# Reading the F105 Surface of Ribosome-Binding Factor A

A phenylalanine on a helix, its ring open to a partner, is the most distinctive feature of this site on ribosome-binding factor A. Here a three-helix minibinder covers it. The effects below come from a structure prediction model, as do the structures, and real binding may differ.

Target sequence: MRWWRLKMPKSRNLSRNESLMLRHLSEIISYKVGDPSLGLATVSAVELTRDYSYAKVYISFLGDGDVEAKMEILNNASGFIRHELSQKMNIRKTPELRFIYDDTFERVAKLDELLKRTKK

Starting binder sequence: SFIEEIEDKIELAETFKEPELKTMALRLLNPALNFAEIAKKLRSKKAYEKAKKQFKAAKKVIKILEELDANQ

Predicted structure:
């Protein structure tokens, strides 16, 4: 079965809602989660499932600290964060949130190290 | 200004031809912009210095990504 749905890009509504969620979640996580151990955190990206059941929320932190402990704070606050998001979104059902540490720095640093080793 | 420099790098990343390189660049630059804006709103010198340090590291990464994109 060669249906164009298997190769279609993300819909405009899905992309728009991902962008809206990124903006709202950034505000909620930066200003409304009141745990000082979290420090300064923001959202790097949102990936929403096509049925809106789940959203992957990629997190960046400012400064040093125990990333695992900070991610646990966010996971423990996920019900609060989801509730705040539901107040801001005009969608039928707010997705369940899954927080993921954004490791983009580490991945690019590793790629750069590998490239230097191949230049002899 | 600091924020304007970050915005200039975001505009640069928007010109990347490879979608995966653009995505990686924006995943670094969007948080850098957000932290700069937070530091400004908080009027916190400590947060500002941390945001500058993080953006300095991000700029090195953006240069790598730009060179990879140019070689496509």
């Amino acid at each position: 079965m060669r249906w164009w749905r298997l190769k279609m890009p993300k819909s405009r509504n899905l992309s728009r809602n991902e962008s809206l969620m990124l903006r709202h979640l950034s505000e909620i996580i930066s200003y409304k989660v009141g745990d000082p151990s979290l420090g300064l955190a923001t959202v790097s990206a949102v990936e929403l499932t096509r049925d809106y059941s789940y959203a992957k929320v990629y997190i960046s932190f400012l400064g040093d600290g125990d990333v695992e402990a900070k991610m646990e704070i966010l996971n423990n606050a996920s019900g609060f964060i989801r509730h705040e998001l539901s107040q801001k979104m005009n969608i039928r059902k707010t997705p369940e949130l899954r927080f993921i540490y954004d490791d983009t720095f580490e991945r690019v640093a590793k790629l750069d190290e590998l490239l230097k080793r191949t230049k002899k | 200004s600091f924020i304007e420099e970050i915005e200039d790098k975001i505009e640069l990343a928007e010109t990347f031809k490879e979608p995966e390189l653009k995505t990686m660049a924006l995943r670094l630059l969007n948080p850098a912009l957000n932290f700069a804006e937070i530091a400004k709103k908080l009027r916190s010198k400590k947060a500002y210095e941390k945001a500058k340090k993080q953006f300095k590291a991000a700029k090195k990464v953006i240069k790598i990504l730009e060179e990879l994109d140019a070689n496509q």

The phenylalanine is target F105. Beside it lie target T104, R107, V108 and D112, and next to that helix runs a strand surface from A41 to E47, with F61 and L62 close by. In the starting design, binder helix 2 crossed the strands, with F35 at its centre and L28 on F105. Binder helix 3 reached F105 through A57 and V61. Each variant below was built on the best design so far.

## F105 and the neighbouring strands

The first variant carried two edits on binder helix 2, R27->L and L28->F. Predicted affinity decreased greatly. R27 had packed on target A45 and paired its charge with target E47, while L28 had covered T104 and F105. With both changed, the model no longer placed the binder with confidence. Leucine cannot pair with E47, which may be part of the reason, but the two effects cannot be separated.

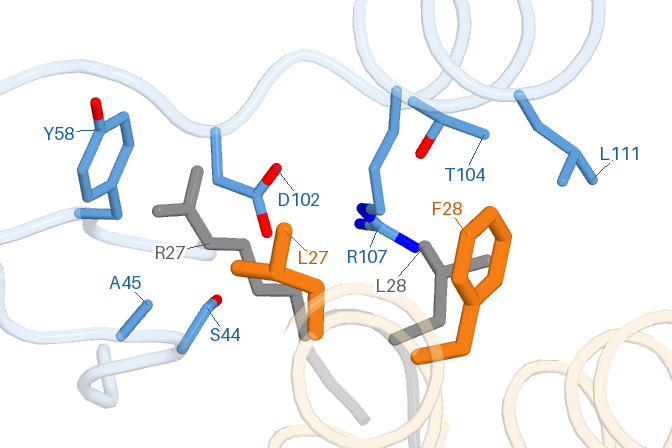
The edits R27->L and L28->F near target A45, T104 and R107, with the old side chains gray, the new ones orange and the target's residues blue. In every panel, a dashed line is a polar contact in that particular model; the text follows the consensus of the predictions, so the two can differ.

The next variant made one edit on binder helix 3, A57->W, and it was predicted to be harmful. The small A57 had packed on target F105, and W57 still did. Meanwhile, binder F35 lost its contacts with target A41 and S60. Tryptophan's bulk may have disturbed the fit nearby.

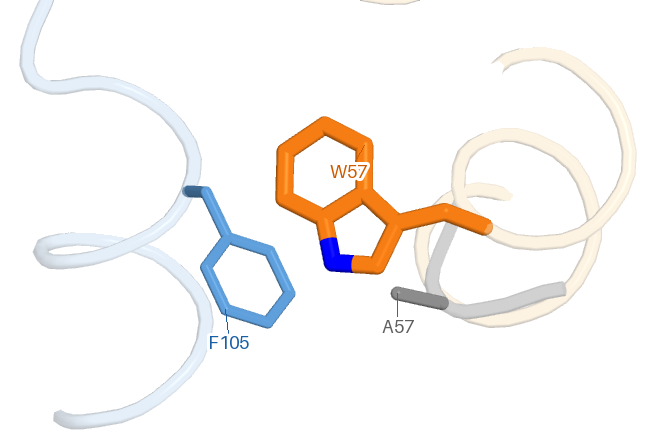
The edit A57->W beside target F105.

P31->K on helix 2 and K46->E on helix 3 came together in the following variant. Predicted affinity increased, and both edits were carried forward. P31 had packed on target S44 and S60; K31 kept those contacts and added a salt bridge with target D102. E46 packed on target L62, where K46 had held no steady contact. The new charge pair is a plausible reason, although the whole pose shifted and the second edit may have contributed.

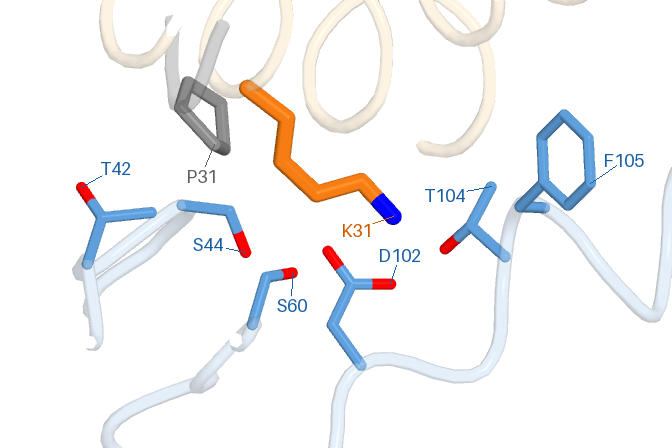
The edit P31->K near target S44, S60 and D102.

## The F61 and L62 pocket

A variant with F35->H and K60->N was predicted to be very harmful. F35, on helix 2, had packed on target T42, S60, F61 and L62, while K60, on helix 3, had formed a salt bridge with target D112. Neither new residue was placed confidently. Histidine is more polar than phenylalanine and may suit this largely greasy pocket less well, but the loss of charge at position 60 came with it.

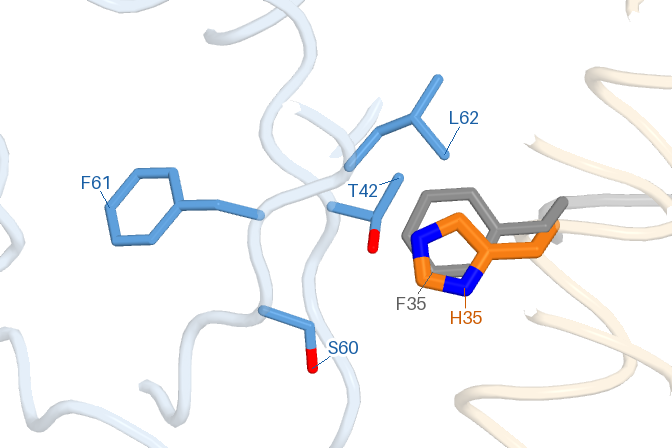
The edit F35->H among target T42, S60, F61 and L62.

The same two positions changed again in a four-edit variant: F35->Y, L42->K, E46->L and K60->H. Predicted affinity fell greatly, and confidence in the binder's placement was lost. F35 had filled the pocket, E46 had packed on L62, K60 had paired with D112, and L42 had made only slight contact with target L40. Tyrosine keeps the ring but adds a polar hydroxyl, a possible drawback here. Four simultaneous edits leave the cause open.

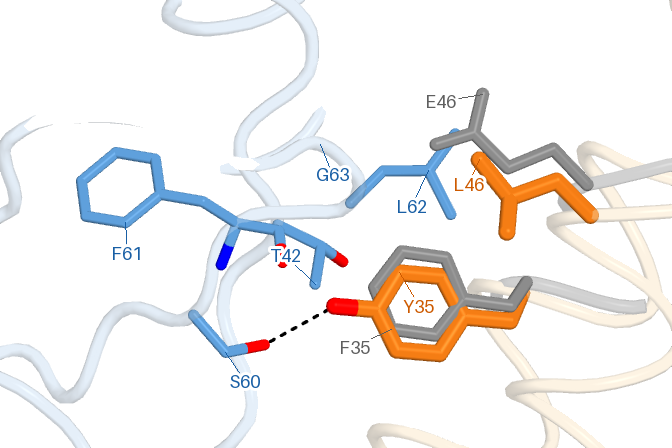
The edits F35->Y and E46->L near target F61 and L62.

Q54->V, a single edit on helix 3, was also predicted to be very harmful. Yet V54 packed on target F105, which Q54 had only grazed, and binder K31 gained a hydrogen bond to target S60. The one listed loss was the hydrogen bond from the side chain of binder K50 to the backbone of target F61. These contacts do not explain so large a drop.

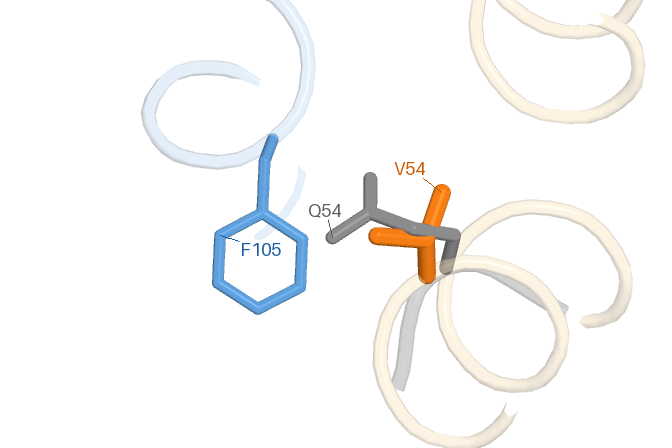
The edit Q54->V beside target F105.

## Around R107

Two helix 2 edits, M24->Q and L28->V, made up the next variant, and predicted affinity decreased greatly. M24 had packed on target T104, R107 and V108; L28 had covered T104, F105 and V108. The model then lost confidence in how the binder sat. Valine is smaller than leucine and may have covered F105 less fully, though the edit at position 24 could equally be involved.

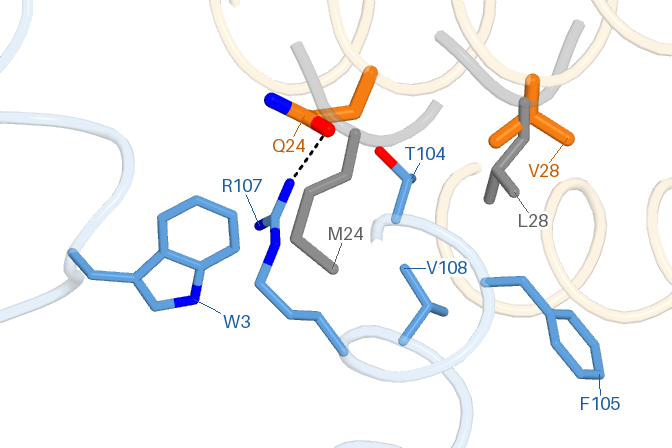
The edits M24->Q and L28->V near target T104, F105, R107 and V108.

E20->S and L42->M, also on helix 2, were together predicted to be harmless, with no clear gain, so neither was kept. E20 had formed a salt bridge with target R107, and S20 made no steady contact. M42 lost the faint touch that L42 had on target L40. The R107 pairing may have mattered little in this setting, unless the other edit masked its loss.

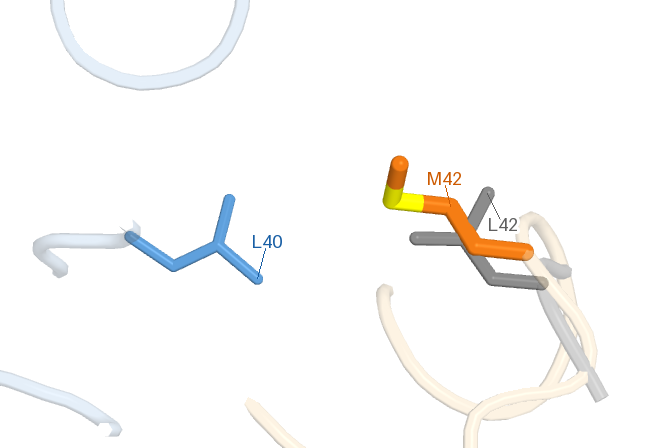
The edit L42->M near target L40.

K63->R on helix 3 left predicted affinity about the same and was not carried forward. Neither K63 nor R63 had a steady target contact. The edit also preserved the positive charge, so little change is unsurprising.

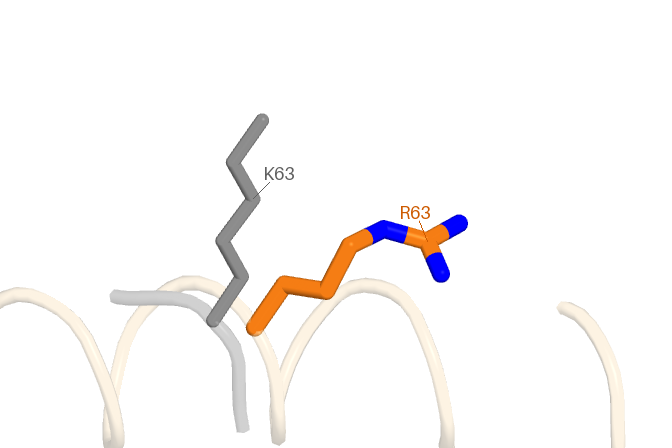
The edit K63->R, with no target residue close enough to be drawn.

## E27, Y31 and the T42 strand

The single edit K41->R on helix 2 was predicted to be helpful and joined the best design so far. K41 had formed a hydrogen bond to target Y31. R41 instead packed on Y31 and made a salt bridge with target E27. Arginine's larger charged group probably let it serve both neighbours. Binder L42 also gained packing on Y31 and L40.

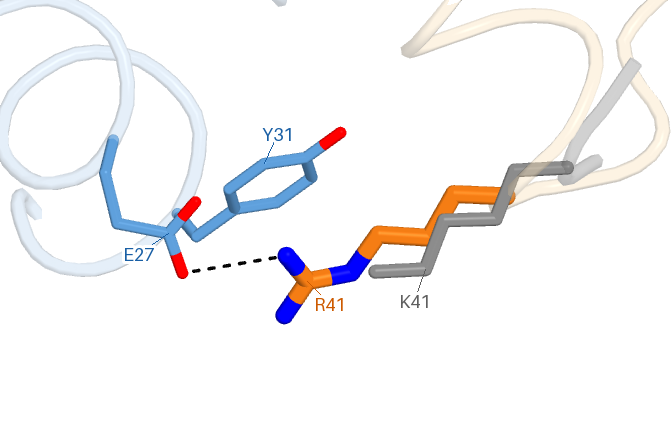
The edit K41->R near target E27 and Y31.

In the variant with K31->R and N34->L, predicted affinity dropped greatly. K31 had paired with target D102, and N34 had hydrogen-bonded to target S26, T42 and the backbone of V43. No confident placement remained for either new residue. Leucine is bulkier than asparagine and may have crowded the strand, but the arginine edit cannot be excluded as a cause.

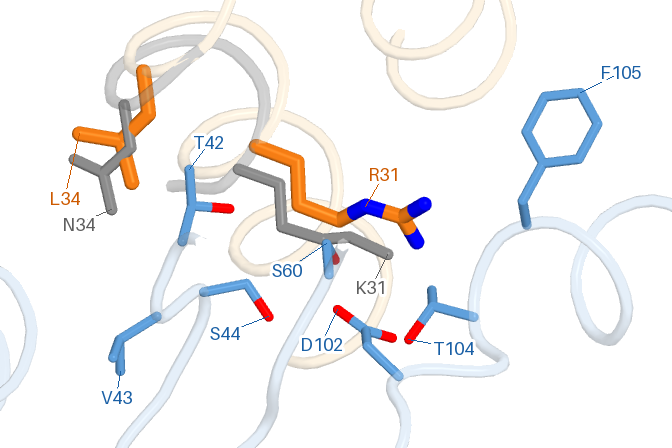
The edits K31->R and N34->L near target T42, V43 and D102.

R41->Y on helix 2 and A47->M on helix 3 formed a variant predicted to be very harmful. R41 had bridged to target E27 and packed on Y31, while A47 had lain just within reach of target L62. The binding pose became uncertain. Tyrosine lacks the positive charge that paired with E27, a likely handicap, although the larger methionine may have added to it.

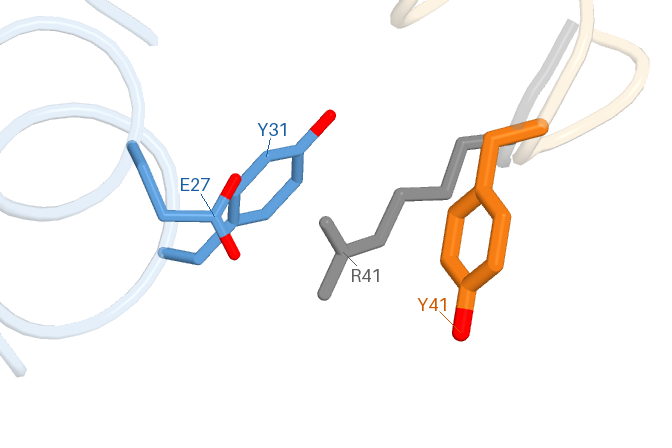
The edit R41->Y near target E27 and Y31, with the variant laid onto the earlier design's pose.

## The T104 to D112 helix and the T42 strand

Four edits arrived together: E14->K on helix 1, M24->D on helix 2, and K50->E and A57->L on helix 3. Predicted affinity increased, and all four were kept. D24 gave up some of M24's packing but formed a salt bridge with target R107. L57 reached V108 and A109 as well as F105. E50 still packed on L62 but lost K50's hydrogen bond to the F61 backbone, and position 14 touched nothing steadily. Opposite charge at R107 is one plausible source of the gain, but no single edit can claim it.

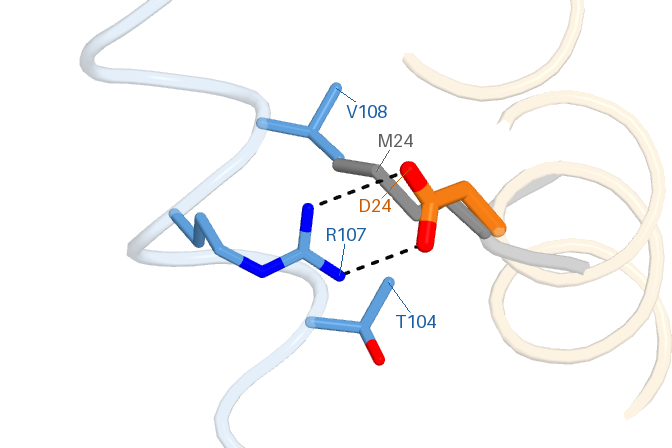
The edit M24->D near target T104, R107 and V108.

N34->G and Q54->V were then combined, and the pair was predicted to be helpful, becoming part of the best design so far. G34 gave up N34's hydrogen bonds and only grazed T42, while V54 kept Q54's packing on F105. Binder F35 regained contact with target L40 and A41, but K31 lost its salt bridge with D102. Tiny glycine may have given F35 room to settle. Q54->V had looked very harmful alone in an earlier design, so its effect seems to depend on its surroundings.

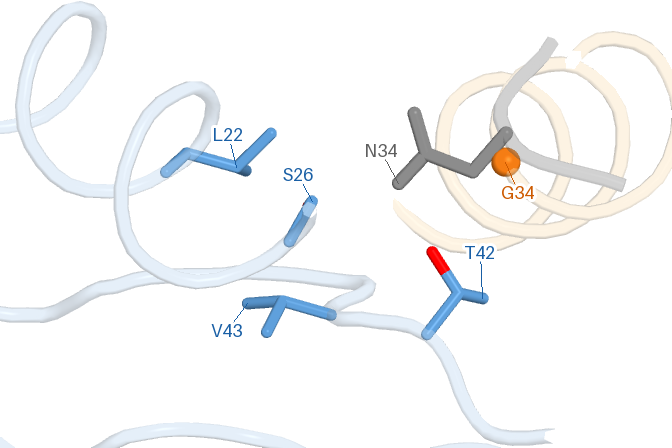
The edit N34->G near target S26, T42 and V43.

## S44, D112 and the T42 strand

N30->R on helix 2 and E50->W on helix 3 were together predicted to be harmful. N30 had packed on target L22 and S44, and its side chain had hydrogen-bonded to the S44 backbone; R30 kept only the packing on S44. W50 packed on L62 and added F105. Losing N30's compact polar contact may have outweighed that gain, though binder R41 also lost its salt bridge with E27.

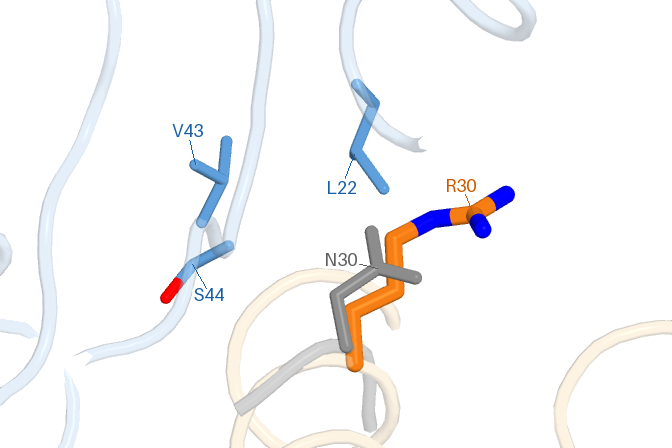
The edit N30->R near target L22 and S44.

With I38->L on helix 2 and K60->W on helix 3, predicted affinity was essentially unchanged, and the edits were not adopted. L38 kept Y31 but lost S30 and L40. W60 gave up K60's salt bridge with D112 and packed on V108, L111, D112 and L115. The broad nonpolar contact may have offset the lost charge pair.

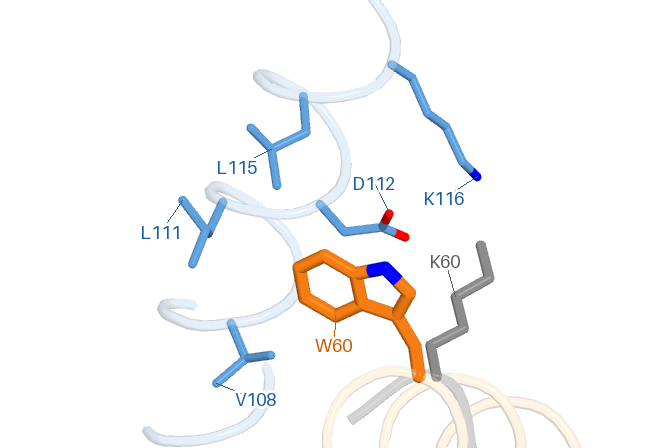
The edit K60->W near target V108, L111, D112 and L115.

A variant joining G34->L and R41->Y, both on helix 2, was predicted to be very harmful. L34 packed on T42, which G34 had barely met, but Y41 lost R41's contacts with E27 and Y31. F35 also came away from L40, A41 and S60. Leucine's bulk may have pushed F35 out of place, while the lost charge at 41 offers another explanation.

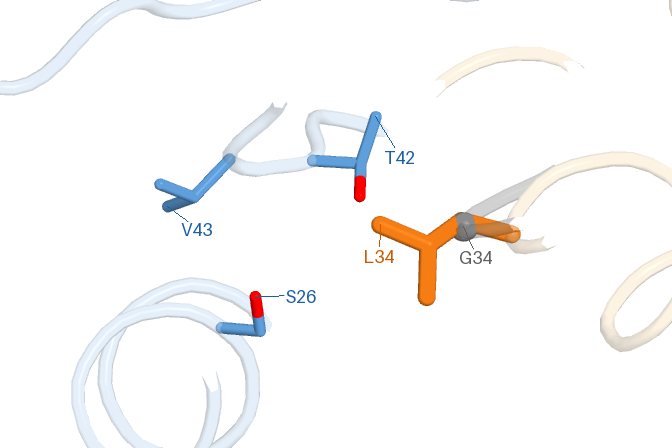
The edit G34->L near target S26, T42 and V43.

## What this target wants from a binder

The overall best was the design that already held G34 and V54. Its predicted affinity was far above that of the start, and its modelled interface was confident.

Final binder sequence: SFIEEIEDKIELAKTFKEPELKTDALRLLNKALGFAEIAKRLRSKEAYEEAKKVFKLAKKVIKILEELDANQ

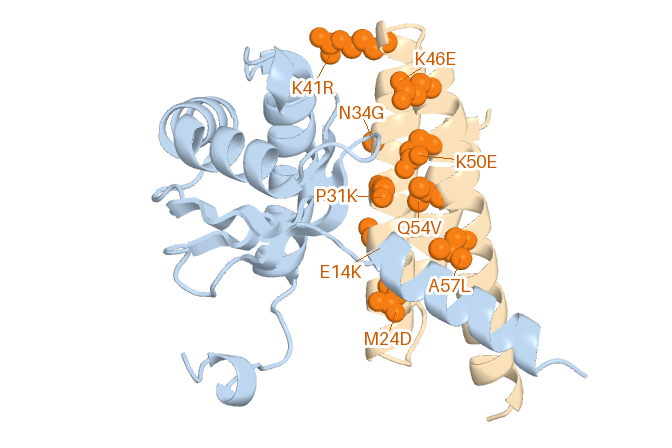
The whole final complex, with the target pale blue, the binder pale orange and the side chains that differ from the start shown as orange spheres.

The predictions favor a greasy core framed by matched charges. Binder F35 fills the pocket from L40 to L62, and both more polar ring replacements fared badly, though always in company. L28 covers F105; neither valine nor phenylalanine served there, again alongside other edits. At position 57, leucine came with a gain, while tryptophan alone was harmful.

Around this core, the clearest lesson is arginine at 41, which answers E27 and Y31 and was helpful on its own. R27 facing E47 and D24 facing R107 follow the same logic with less certainty. N30 suits the S44 backbone. Position 34 seems to want something small, since leucine failed in both variants that carried it.

Other sites look more forgiving. K31 lost its D102 bridge in the final design without an overall penalty, and K60 could become tryptophan alongside another edit with little change. The predictions advise against bulk beside the T42 strand, added polarity in the F61 pocket and loss of the positive charge facing E27. They also advise retesting an edit such as Q54->V when its neighbours change.